Side-chain chemistry of a minibinder for a Bacillales phosphoribosylglycinamide formyltransferase

A surface that mixes aromatic rings with charged groups poses a double problem: a binder must cover the nonpolar patches while leaving nearby polar groups with either a partner or access to water. The site considered here, on phosphoribosylglycinamide formyltransferase from Bacillales, presented such a mixture across its strands and loops. All structures and binding outcomes described here were computed, and none was measured.

Target sequence: MDKHKQVETPAGLALLERLRTICTQFPEVQEKVDSFGHITFRVGDKPFVMLGERGLEASFSLKTTPHSQELLLHKGGYTKTPYIGQHGWVSVSGFTTPDWEEIEGLIQEGYLRTAPKRLAKLYREQQGQRR

Starting minibinder, 86 residues: MKKFVKALYEALTSVEEFKAKGYSYEDIEEMAKEYFSYVGNDYSYYRGAILMILYYAGLLMPEIYEKILKKFEENIEEYGVDEDDE

The binder faced the target mainly through helices 3 and 4. Each step applied one or two edits to the parent sequence, meaning the best design up to that point, and was judged against it. Edits always refer to the binder.

Step 1. The edit E34Y replaced a helix 3 glutamate that formed a salt bridge with target R42, hydrogen-bonded to the backbone of target S35, and lay against target F36 and the like-charged target D34. The binder bearing E34Y was predicted to engage the target far less tightly than the parent sequence did, and it was set aside. No reliable pose emerged, but the bulky ring may have been unable to reproduce the polar contacts at this loop.

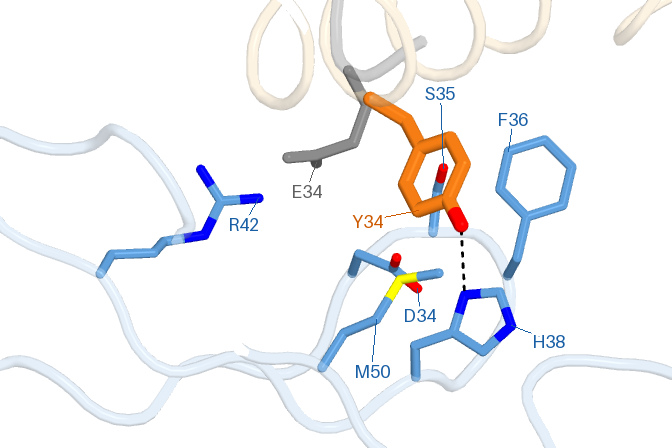
E34Y is shown near target D34, S35, F36 and R42, with the old side chain in gray, the new one in orange and target residues in blue. Only one of the repeated predictions is pictured each time, with dashes for its possible hydrogen bonds; the text goes by what most predictions agree on, which may be fewer bonds.

Step 2. E34R/D42Y reversed the charge of the same glutamate and replaced a loop aspartate that had no lasting contact with the target. The modelled complex was likely much looser than with the parent sequence, and neither edit was kept. Its geometry was uncertain. Repulsion between the new arginine and target R42 was a plausible cause, though the two edits were not separated.

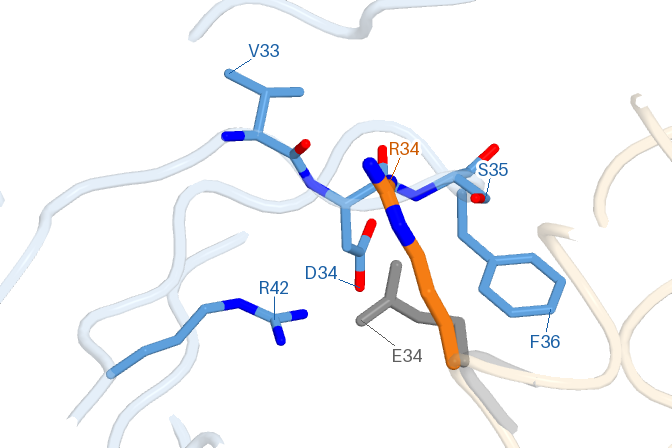
E34R, laid onto the earlier design's pose, is shown with target D34, S35, F36 and R42.

Step 3. Y35M/Y45L exchanged two tyrosines. Binder Y35, on helix 3, touched target F36, Y83 and I84 and hydrogen-bonded to the Y83 backbone, while binder Y45, in a loop, rested against target Q86 and H87. Following these edits, the binder was predicted to bind more weakly, so the parent sequence stood. The variant could not be placed with confidence; lost ring contacts at either position, or the lost hydrogen bond, could have been responsible.

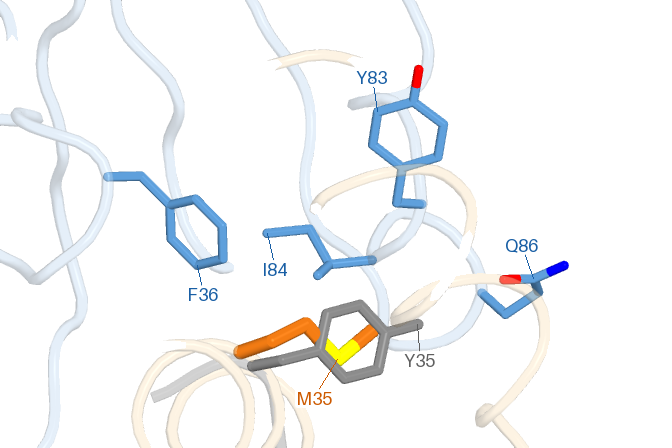
Y35M is shown with target F36, Y83, I84 and Q86.

Step 4. M31Y/Y35M paired the same replacement of binder Y35 with a ring in place of M31, a helix 3 residue that leaned on target F36. The variant's computed affinity seemed far lower than that of the parent sequence, and it was dropped. No dependable structure was available. Both variants containing Y35M had fared poorly, which suggested a role for that tyrosine without isolating it.

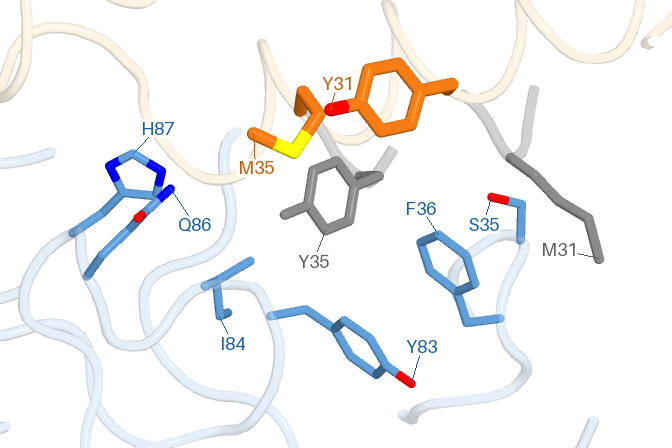
Y35M and M31Y are shown with target S35, F36, Y83 and I84.

Step 5. Y38F removed the hydroxyl from a helix 3 tyrosine that hydrogen-bonded to target D34 and nestled among target P47, M50, I84 and W89. The binder bearing Y38F was expected to engage the target about as tightly as the parent sequence, which was retained. Phenylalanine kept the ring contacts and a backbone hydrogen bond to target W89. The bond to target D34 disappeared, as did the one from binder E34 to target S35, so the hydroxyl apparently added little overall.

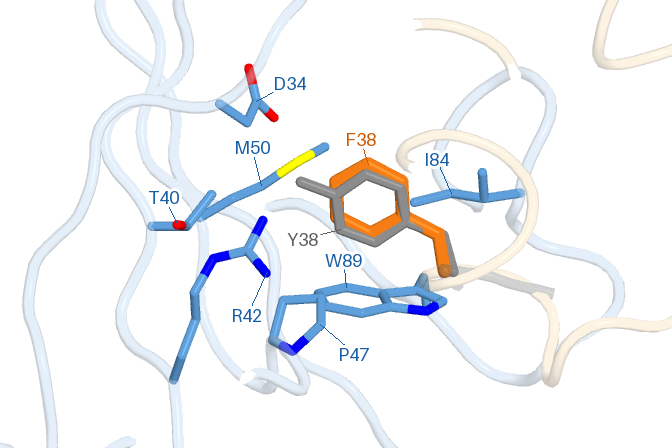
Y38F is shown with target D34, P47, M50, I84 and W89.

Step 6. M52A shortened a helix 4 methionine that touched both target F36 and Y83. The computed complex was likely looser than with the parent sequence, and the edit was discarded. Although the pose was unresolved, a lone methyl group probably could not span the two rings as the long, flexible methionine had.

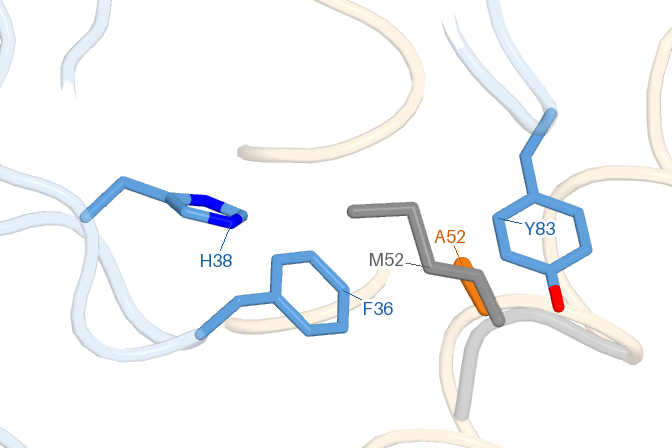
M52A is shown with target F36, H38 and Y83.

Step 7. M52F/Y56A put a ring in place of that methionine and removed one a turn further along helix 4, where Y56 contacted target F36 and H38 and hydrogen-bonded to the latter. Following these edits, predicted binding was weaker, and the parent sequence stayed. The new contacts could not be assigned. A poorly fitting phenylalanine, the missing tyrosine or both might have accounted for the loss.

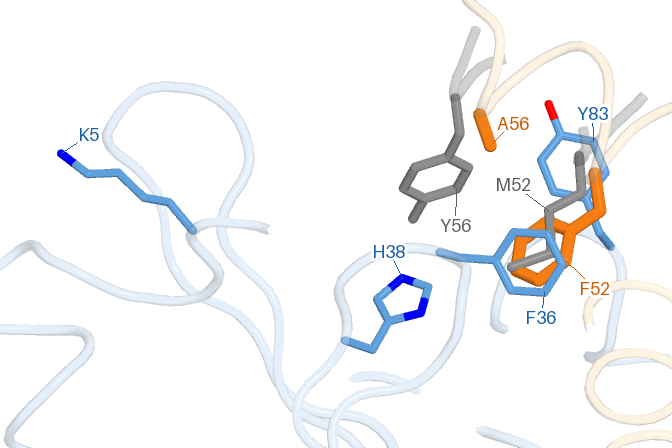
M52F and Y56A are shown with target F36, H38 and Y83.

Step 8. E34L placed a nonpolar residue where the binder's glutamate had bonded to target S35 and R42. The variant's predicted affinity appeared far lower than that of the parent sequence, and it was not kept. There was no trustworthy pose to inspect. Leucine is close to glutamate in size, so its lack of side-chain hydrogen bonding seemed a likelier explanation than bulk.

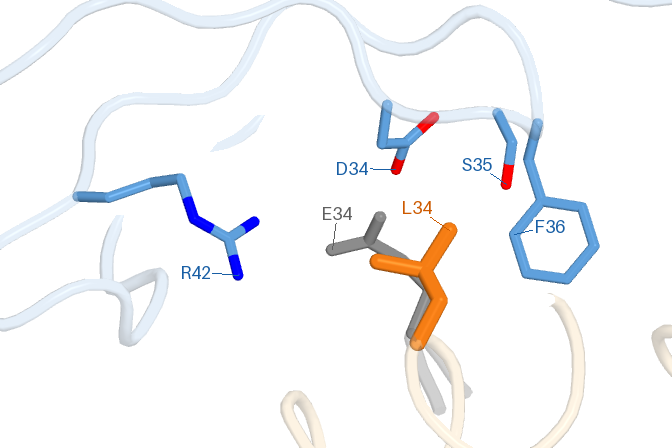
E34L is shown with target D34, S35, F36 and R42.

Step 9. M52A/Y56K trimmed the methionine beside target F36 and Y83 and substituted lysine for the tyrosine beside target F36 and H38. The binder bearing both was predicted to engage the target far less tightly than the parent sequence did, and it was rejected. Its placement remained unclear. The drop exceeded that for M52A alone, suggesting an added cost from putting a charged chain in place of a ring near target F36.

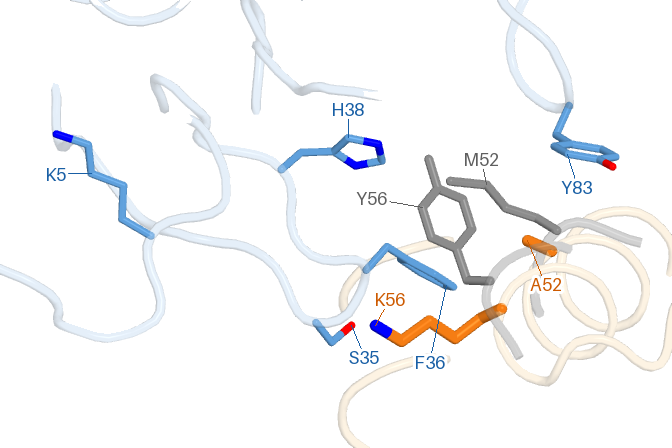
Y56K and M52A are shown with target K5, F36, H38 and Y83.

Step 10. M31V/Y38N shortened two helix 3 residues, the methionine on target F36 and the tyrosine among target P47, M50, I84 and W89. The modelled complex was likely much looser than with the parent sequence, which again remained in place. No convincing arrangement was found. A small, polar asparagine would presumably cover that nonpolar patch poorly, although the valine may also have contributed.

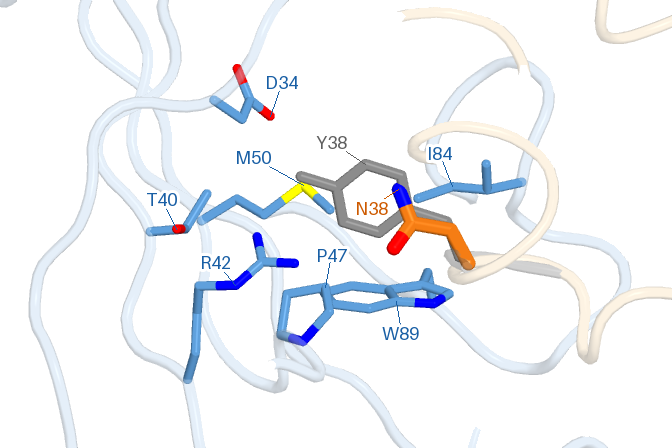
Y38N is shown with target D34, P47, M50, I84 and W89.

Step 11. Y55F took the hydroxyl from a helix 4 tyrosine that hydrogen-bonded to target R54 and lay against both R54 and Y83 of the target. Following Y55F, the binder was predicted to bind about as strongly as before, and the edit was not adopted. The ring kept both neighbours but lost the hydrogen bond, and binder Y35 lost contact with target F36. The neutral hydrogen bond was apparently worth little.

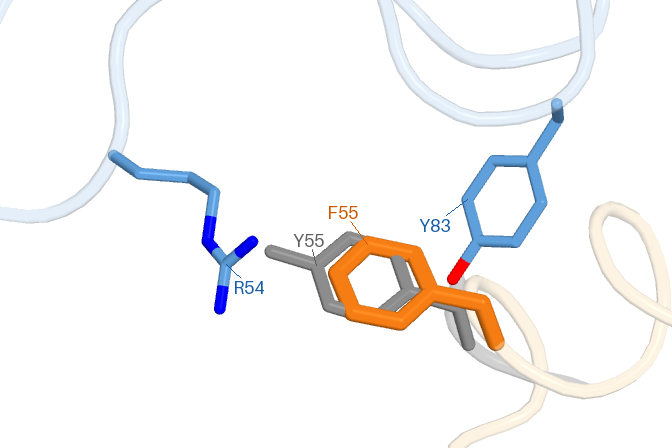
Y55F is shown with target R54 and Y83.

Step 12. Y55D replaced the same tyrosine, beside target R54 and Y83, with a short acidic residue. The variant's computed affinity seemed far higher than that of the parent sequence, and it became the new parent sequence. Binder D55 formed a salt bridge with target R54 and hydrogen-bonded to target Y83 while still resting against it. A carboxylate can pair with arginine and accept a hydrogen bond at once, which probably outweighed the missing ring and the lost contacts between binder Y56 and target H38.

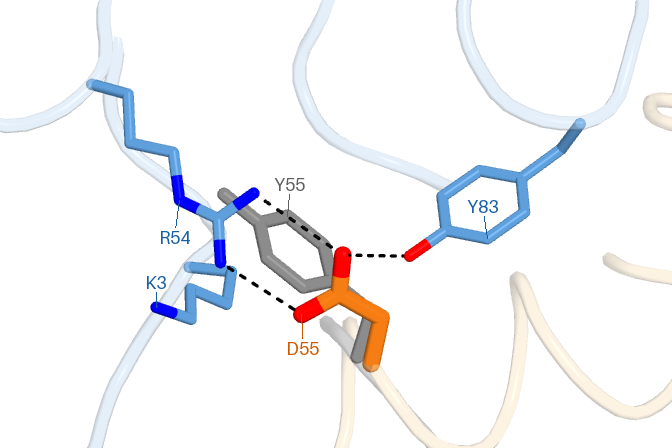
Y55D is shown with target K3, R54 and Y83.

Step 13. M52S introduced a small polar residue in place of the methionine spanning target F36 and Y83. The binder bearing M52S was expected to engage the target less tightly than the parent sequence did, and it was set aside. Serine still touched target F36 but no longer reached Y83. As with alanine, the side chain seemed too short to serve both rings.

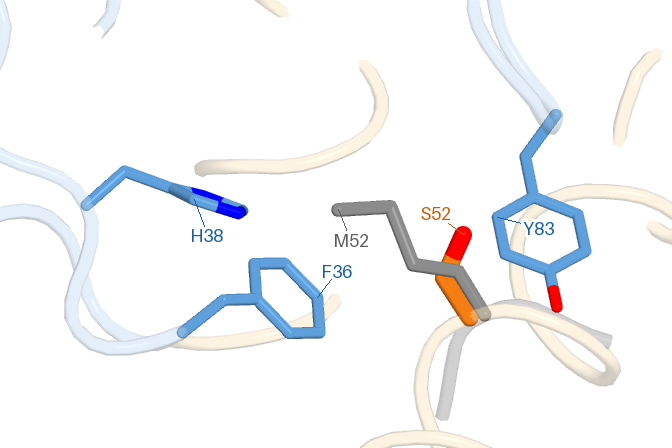
M52S is shown with target F36, H38 and Y83.

Step 14. L51M exchanged a helix 4 leucine that sat against target Y83. The predicted complex was likely about as tight as with the parent sequence, so leucine stayed. Methionine kept that contact, binder L60 also reached target Y83, and binder E34 lost touch with target F36. Either nonpolar side chain appeared adequate here.

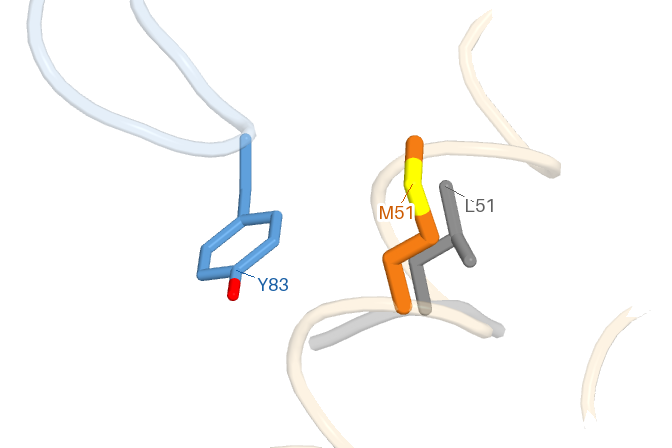
L51M is shown with target Y83.

Step 15. E34H/Y56T altered both helices. In the parent sequence, binder E34 touched target D34, S35 and F36 and bonded to target R42 and the S35 backbone; binder Y56 now touched target K3, H4 and F36, with a hydrogen bond to H4. Following these edits, the binder was predicted to bind more strongly, and both were carried forward. Binder H34 lay against target D34 and S35, hydrogen-bonding to the serine's backbone and side chain. Binder T56 touched only target F36, and binder S37 gained contact with target P47. The extra hydrogen bond and relief of repulsion from target D34 may have repaid the lost salt bridge, but neither edit was tested alone.

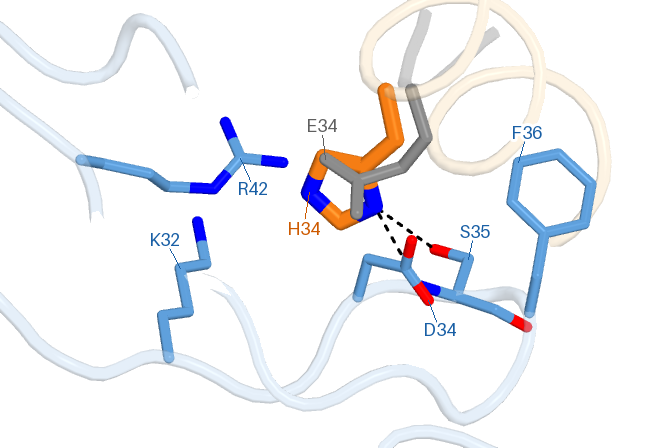
E34H is shown with target D34, S35, F36 and R42.

Step 16. H34D/M52F replaced the histidine bonded to target S35 and the methionine touching target F36 and Y83. The variant's modelled affinity appeared lower than that of the parent sequence, and both edits were dropped. Binder D34 kept the serine bonds and restored the salt bridge to target R42, but brought negative charge back beside target D34. Binder F52 reached target F36, H38 and Y83. The added contacts evidently did not suffice, perhaps because of charge repulsion or an awkward fit of the rigid ring.

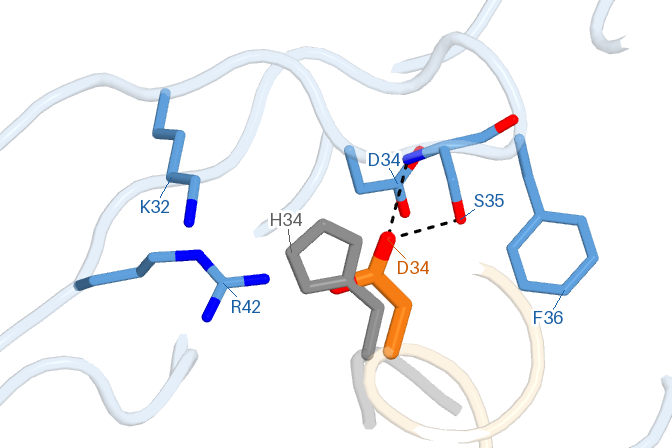
H34D is shown with target D34, S35, F36 and R42.

Step 17. K33H/T56Y changed a helix 3 lysine that only grazed target D45 and restored tyrosine where threonine touched target F36. The binder bearing these edits was predicted to engage the target more tightly than the parent sequence did, and it took over that role. Binder H33 likewise just brushed target D45, and binder Y56 contacted target F36, so the contacts did not explain the gain. A ring might have covered that phenylalanine better, but the credit could not be divided.

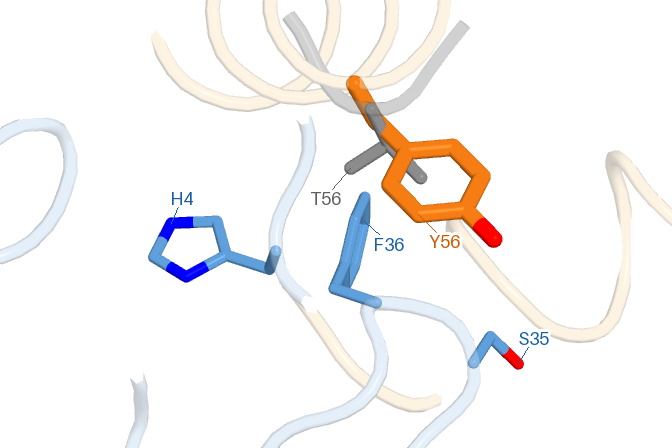
T56Y is shown with target H4, S35 and F36.

Step 18. V39I/Y45N enlarged a helix 3 valine that touched target I84 and H87 and replaced the loop tyrosine lying on target Q86 and H87. The computed complex was likely little different in strength from that of the parent sequence, and neither edit was kept. Isoleucine retained both neighbours, while asparagine left target H87 and hydrogen-bonded to target Q86. Binder Y35 and D42 gained hydrogen bonds to target Q86 and H87, respectively. These polar contacts may have merely balanced the lost ring.

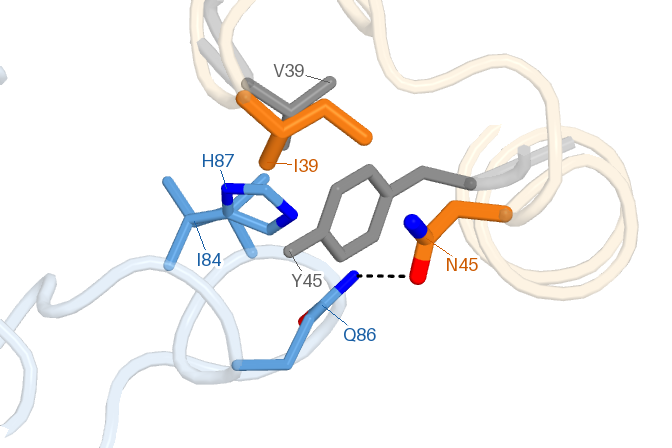
V39I and Y45N are shown with target I84, Q86 and H87.

The best design overall was that of step 17. It differed from the start by K33H/E34H/Y55D, had a confidently modelled interface and was predicted to bind far more tightly than the starting design.

Final sequence: MKKFVKALYEALTSVEEFKAKGYSYEDIEEMAHHYFSYVGNDYSYYRGAILMILDYAGLLMPEIYEKILKKFEENIEEYGVDEDDE

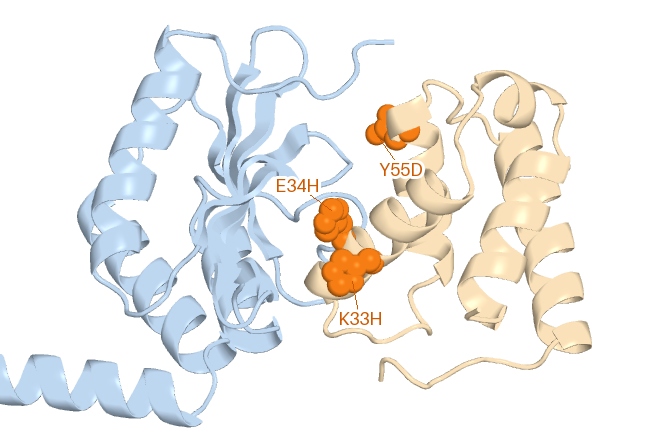
The whole final complex is shown with the target in pale blue, the binder in pale orange and the side chains that differ from the start as orange spheres.

The predictions favored a nonpolar face on helices 3 and 4, joined by well-matched polar residues. Binder M31, Y35, M52, I53 and Y56 surrounded target F36, while binder Y35, L51 and M52 covered target Y83. Binder position 38 suited an aromatic ring, with or without a hydroxyl, against target P47, M50, I84 and W89. The clearest polar preference was for aspartate at binder position 55, facing target R54 and Y83. At binder position 34, the predictions favored hydrogen bonding to target S35, and the best design used histidine, which avoided a negative charge beside target D34.

Binder positions 39, 45 and 51 tolerated the replacements in steps 14 and 18 without predicted benefit. The predictions argued against tyrosine or leucine at binder position 34 and short side chains at 52. With less certainty, because the edits came in pairs, they also disfavored arginine or aspartate at 34, phenylalanine at 52, alanine or lysine at 56, and loss of the ring at 35 or 38.